# Fitting a Minibinder to a Sphingobium STAS/SEC14 Protein

A leucine juts from a helix of the target, a STAS/SEC14 domain-containing protein from Sphingobium, with arginines and a proline-bearing loop nearby. An 80-residue minibinder is modelled against this site. All structures and effects on binding here are computed rather than measured, so treat them as plausible guesses.

Target sequence: MLDYTFDPASGRLHMRYTDFWSIHDALRAQTIFQDALRVATGSGAAFTLLDDLREWGPQAQEVVELNKQFVTLCRKAPISRNAMVIPRALLRIQIHRTLDGMENCRVFETFEEADEWLGEVESSF

Starting binder: MTPKEQLEDIFDRLVKYYSLSENNPKIIKYEEMAVDYYDKAEDILDASESEEADREARKYIKKAYKYVEKQEKEVERVSQ

Backbone model:
Amino acid sequence: MLDYTFDPASGRLHMRYTDFWSIHDALRAQTIFQDALRVATGSGAAFTLLDDLREWGPQAQEVVELNKQFVTLCRKAPISRNAMVIPRALLRIQIHRTLDGMENCRVFETFEEADEWLGEVESSF
Amino acid sequence: MTPKEQLEDIFDRLVKYYSLSENNPKIIKYEEMAVDYYDKAEDILDASESEEADREARKYIKKAYKYVEKQEKEVERVSQ
């Protein structure tokens, strides 16, 4: 499952990833991700993205291929910082394979580290 | 199999039991051990494309497979 919240006060988009995804789940998630980016972009300013993978594990390869669309969508959006919270080491391996070249994106093991890093730019919004 | 192909095989086998690992500390621990050795092997292969790098990486790959096999045995045990 993918769901999101956007906090207009902080300018933070929080994406929550759960469960093991089928192809159908991955295709639905693309629609949800596009809607989330539309909502966050609607304020007309840059925003931060918290990719919350604390409840998510490694995915099947066909889902990984579909999820490369998220990287494409993120490159087009006005995301000032993208923090990914990935405590599970196996999932970090899988994700690092897809993140090559995303300079505004960092992987953190804890929410607290990610929250602090995003907060640095949110204070300037 | 080449060392890179072995790393892919290790990854594919570890992913297989994701849903069971959330509730089993031994399955999580064996995954963490296998990933630690996976990372060491990958770092070696990323730094160099030589037969020496392949041999050194294979030492860590063997250790990673040990924990993959331990994980698979624990999965069998808890599935009965």

In the starting model, the binder surrounds that leucine, L90, with F11, L14 and V15 from helix 1 and E31 and V35 from helix 2. Each step edits the incumbent, the best binder design so far, and is judged against it.

## 1. Y18→E/E31→L

Is the Y18→E/E31→L variant worse at binding the target than the incumbent? Yes, it is predicted to be worse.

Binder Y18 rests against target F20 and P58, while binder E31 forms a salt bridge with target R88 and touches L90. The variant cannot be placed reliably. Losing the ring, the charge pair or both could be responsible.

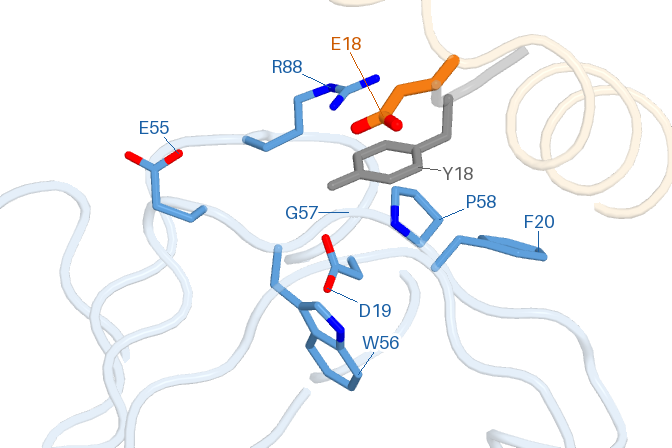
Y18→E laid onto the earlier pose near target F20, P58 and R88, with the old side chain gray, the new one orange and target residues blue. These views use one predicted model apiece and draw its polar contacts as dashes; only those that persist from model to model count as bonds in the text.

## 2. V15→A

Does V15→A make a better binder, a worse one or an equivalent one? A better one, by prediction, and it becomes the incumbent.

Valine touches target L90, whereas alanine meets P58. Binder Y18 leaves target F20 and gains a hydrogen bond to the W56 backbone, and binder E8 loses its salt bridge with target R97. The smaller side chain may let helix 1 settle differently against the loop.

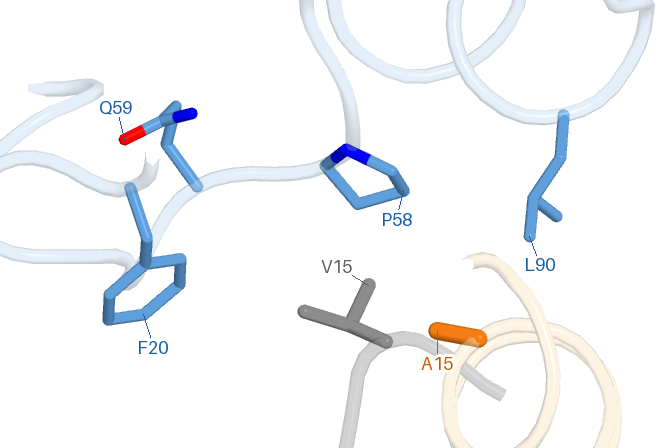
V15→A near target F20, P58 and L90.

## 3. L14→I/E22→Q

Can you tell whether L14→I/E22→Q damages the interface? Yes, predicted binding suffers.

On helix 1, L14 contacts target L90 and E22 only grazes target R88. No dependable arrangement emerges for the variant. Isoleucine branches closer to the backbone and may fit less well, though its effect cannot be separated from the glutamine's.

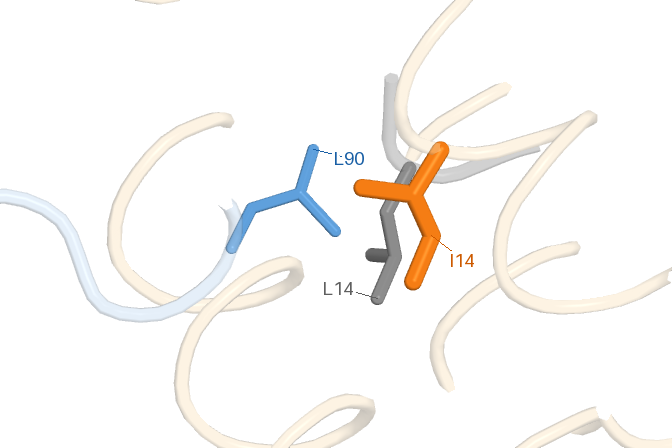
L14→I beside target L90.

## 4. E32→D/Y38→E

Suppose E32→D/Y38→E is present. Does the design become a poorer binder? Yes, it is expected to.

On helix 2, E32 hardly reaches target A89, but Y38 lies against target I93 and hydrogen-bonds to R97. The variant's placement is uncertain. Glutamate might attract an arginine, yet it probably cannot replace a ring's cover over isoleucine, and the aspartate may also contribute.

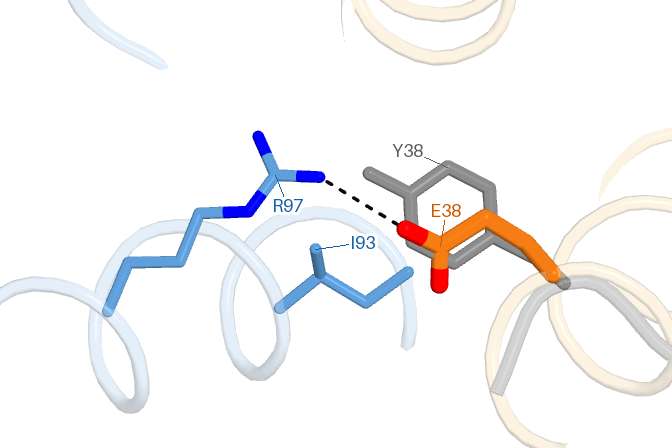
Y38→E near target I93 and R97.

## 5. K4→D/E42→K

Does K4→D/E42→K bind less well than the incumbent? No, predicted binding is about equivalent, and the incumbent stays.

Binder position 4 makes no lasting target contact with either side chain. Binder E42 has a salt bridge with target R97 that lysine gives up, which suggests that this charge pair adds little.

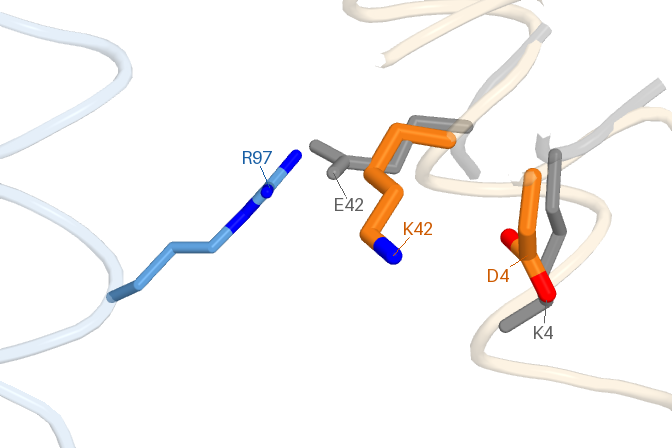
K4→D/E42→K, shown with target R97.

## 6. F11→Q/E31→D

How would you rate F11→Q/E31→D: better, worse or equivalent? It is a far worse binder in the prediction.

Binder F11 nestles among target L90, I93 and Q94, and binder E31 pairs with target R88. The variant finds no convincing fit. Glutamine removes a broad nonpolar surface, while aspartate keeps the charge but shortens its reach, and either could matter.

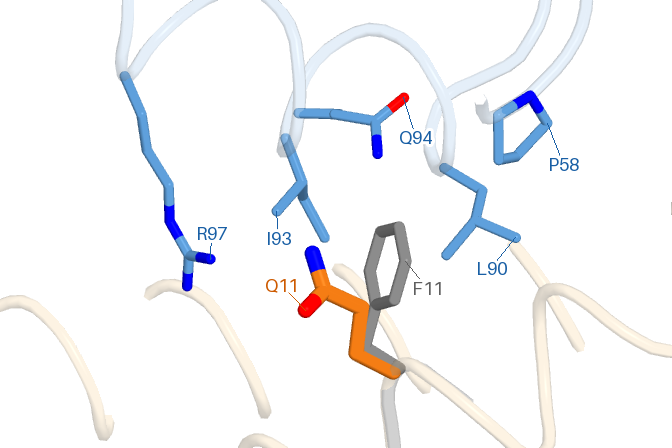
F11→Q laid onto the earlier pose near target L90, I93 and Q94.

## 7. E8→Q/E22→K

Would you say E8→Q/E22→K harms the interface? No, it is predicted to benefit binding, and both edits carry forward.

Binder position 8 has no stable target contact before or after. At binder position 22, a glutamate that merely brushes target R88 becomes a lysine that forms a salt bridge with E55 in the target's loop. That pairing is the likelier explanation, although neither edit is tested alone.

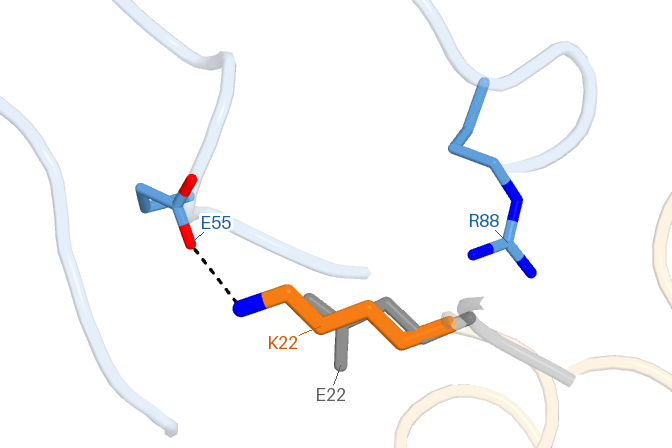
E22→K near target E55 and R88.

## 8. E31→Y

Imagine E31→Y in place. Is this a poorer binder? Yes, it is computed to be far poorer.

In the incumbent, E31 pairs with target R88, touches L90 and accepts a hydrogen bond from the L90 backbone. With tyrosine there is no trustworthy binding geometry. A bulky, neutral ring presumably cannot stand in for a carboxylate held between an arginine and a backbone amide.

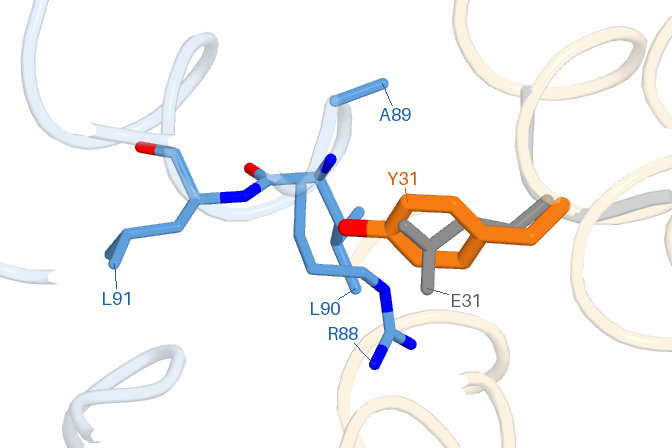
E31→Y laid onto the earlier pose near target R88, A89 and L90.

## 9. F11→H/K22→L

Is F11→H/K22→L worse at binding than the incumbent? Yes, it is predicted to be much worse.

Binder F11 now touches target P58 as well as L90, I93 and Q94, and binder K22 pairs with target E55. The variant's position is unresolved. Histidine is smaller and more polar than phenylalanine, and leucine cannot form a salt bridge, so both may cost something.

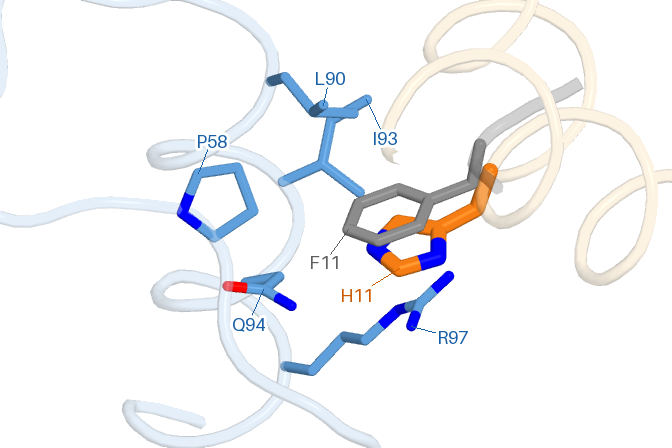
F11→H among target P58, L90, I93 and Q94.

## 10. E31→Q/Y38→W

Is E31→Q/Y38→W better, worse or equivalent? Its modelled binding is worse.

Binder Q31 still touches target L90 and hydrogen-bonds to R88, but the salt bridge and the bond to the L90 backbone are gone. Binder W38 still covers target I93 but lacks tyrosine's hydrogen bond to R97. Since the packing survives, the polar losses seem the likely cause.

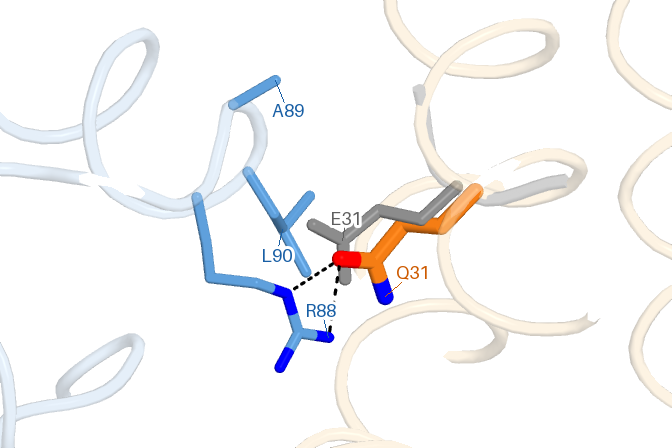
E31→Q beside target R88, A89 and L90.

## 11. F11→S/Y38→F

Can you judge whether F11→S/Y38→F damages the interface? Yes, binding is expected to suffer badly.

Serine removes the binder ring that sits against target P58, L90, I93 and Q94. Phenylalanine keeps a ring for target I93 but lacks the hydroxyl that bonds to R97. Serine is the more drastic change, but with paired edits and no reliable placement, the loss cannot be apportioned.

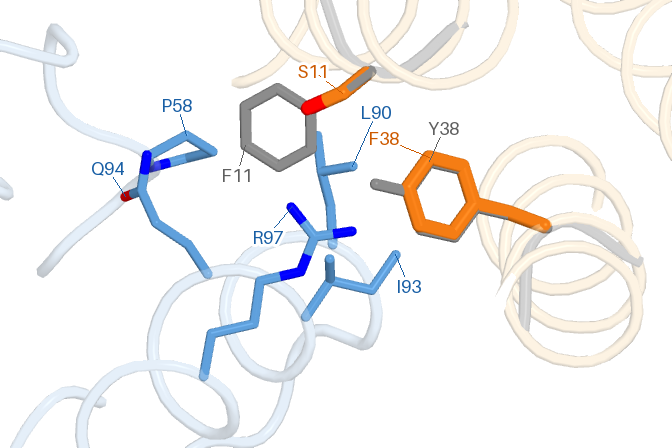
F11→S/Y38→F laid onto the earlier pose near target L90, I93, Q94 and R97.

## 12. I28→L

Suppose the binder carries I28→L. Does it bind more poorly? No, it is predicted to bind better, and it becomes the incumbent.

This helix 2 position leans on target R88 with either side chain. Leucine's shape may better suit the arginine's hydrocarbon stem, but the contacts alone do not explain the gain.

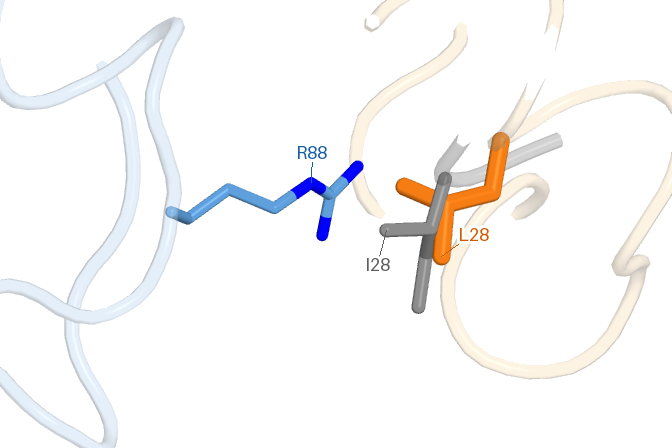
I28→L beside target R88.

## 13. V35→L

Is V35→L a weaker binder than the incumbent? Yes, it is modelled as weaker.

Both side chains contact target A89, L90 and I93, but in the variant binder F11 loses touch with target P58. The extra bulk may nudge the helices out of an already snug fit.

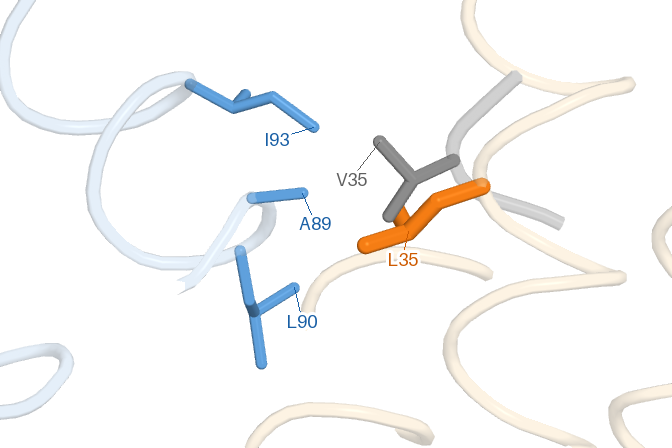
V35→L against target A89, L90 and I93.

## 14. S21→A/E31→R

Does S21→A/E31→R leave binding better, worse or unchanged? Far worse, according to the prediction.

Target R88 has a hydrogen bond with binder S21 and a salt bridge with binder E31. The edits remove the hydroxyl and reverse the charge, and no credible complex results. Repulsion between the arginines is a plausible cause, though this step does not isolate it.

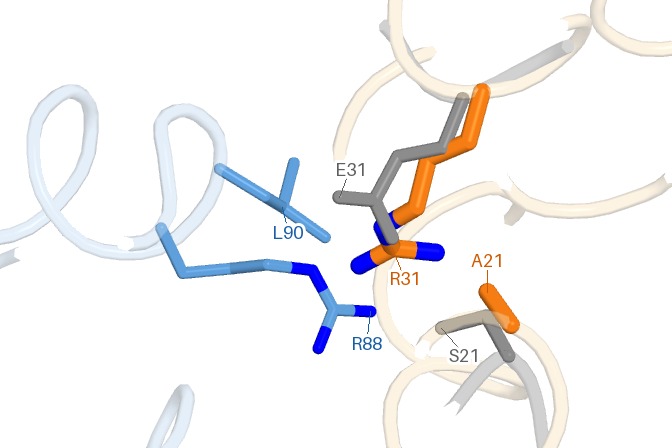
S21→A/E31→R laid onto the earlier pose near target R88 and L90.

## 15. A15→V/S21→A

Do you think A15→V/S21→A hurts the interface? No, predicted binding improves, and both edits join the incumbent.

Binder V15 keeps alanine's contact with target P58 and adds L90, while binder F11 loses P58. Binder A21 gives up serine's hydrogen bond and scarcely reaches target R88, so that bond appears dispensable. Since alanine beats valine in step 2, either the changed surroundings now suit valine or S21→A supplies the gain.

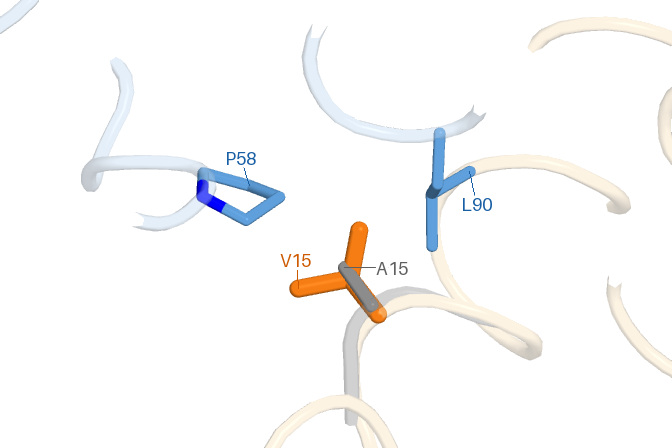
A15→V near target P58 and L90.

## 16. K22→H

With K22→H present, would the design be a poorer binder? Yes, a poorer one by prediction.

Lysine's salt bridge with target E55 disappears, and histidine only skims target R88. Being shorter and mostly uncharged at neutral pH, histidine is probably a weak partner for that glutamate.

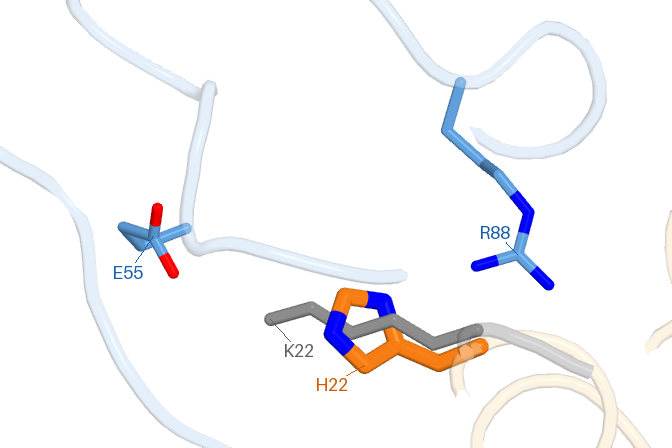
K22→H near target E55 and R88.

## 17. L14→K

Does L14→K bind worse than the incumbent? Yes, computed binding is far worse.

Lysine touches target L90 just as leucine does, so the contact itself does not account for the drop. A likely reason is the cost of pulling a charged group out of water and into a nonpolar cluster.

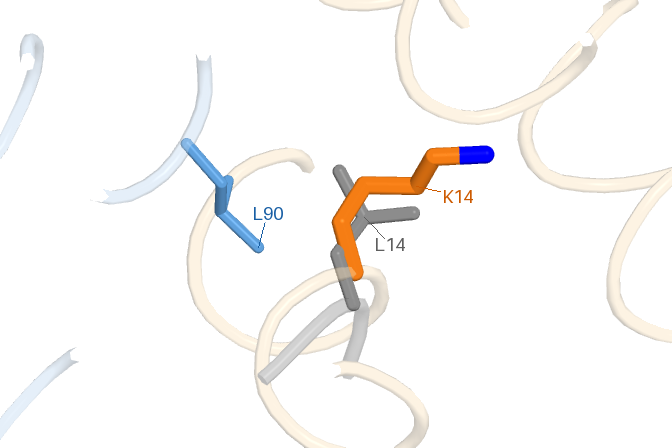
L14→K beside target L90.

## 18. F11→Y

Is F11→Y a better binder, a worse one or an equivalent one? It is predicted to be worse.

Tyrosine keeps the contacts with target L90, I93 and Q94 and even adds a hydrogen bond to Q94. The contacts therefore offer no clear explanation. Accommodating the hydroxyl may cost more than its bond repays.

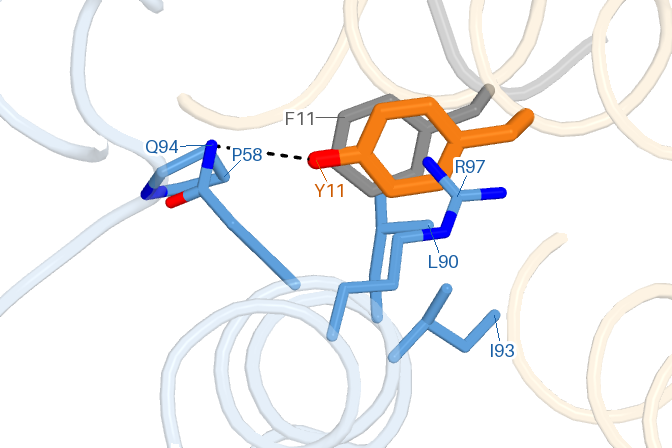
F11→Y among target L90, I93 and Q94.

## What this target wants

The best design overall is the incumbent from step 15, which carries E8→Q/S21→A/E22→K/I28→L, with position 15 back at valine. It is predicted to bind far better than the start, and its interface is modelled with confidence.

Final binder: MTPKEQLQDIFDRLVKYYSLAKNNPKILKYEEMAVDYYDKAEDILDASESEEADREARKYIKKAYKYVEKQEKEVERVSQ

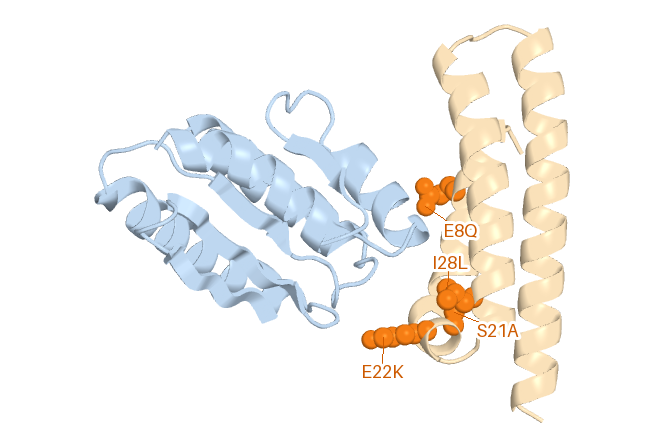
The final complex, with the target pale blue, the binder pale orange and side chains that differ from the start as orange spheres.

The predictions favor a close-fitting nonpolar cradle around target L90 and I93, built from binder F11, L14 and V35. A small nonpolar residue at binder position 15, valine in the best design, extends it to target P58.

Around that core, they favor glutamate at binder position 31 to pair with target R88, leucine at 28 to lie against the same arginine, and lysine at 22 to reach target E55. Tyrosines combine packing with hydrogen bonds, binder Y18 along the target's W56 to P58 loop and binder Y38 at target I93 and R97, although both are edited only alongside other positions.

The predictions disfavor polar or charged groups in the cradle, extra bulk at binder position 35, and every tested variant that replaces binder E31. Polar contacts are best judged individually: those of binder S21 and E42 appear expendable, while a new hydrogen bond from binder position 11 comes with weaker predicted binding.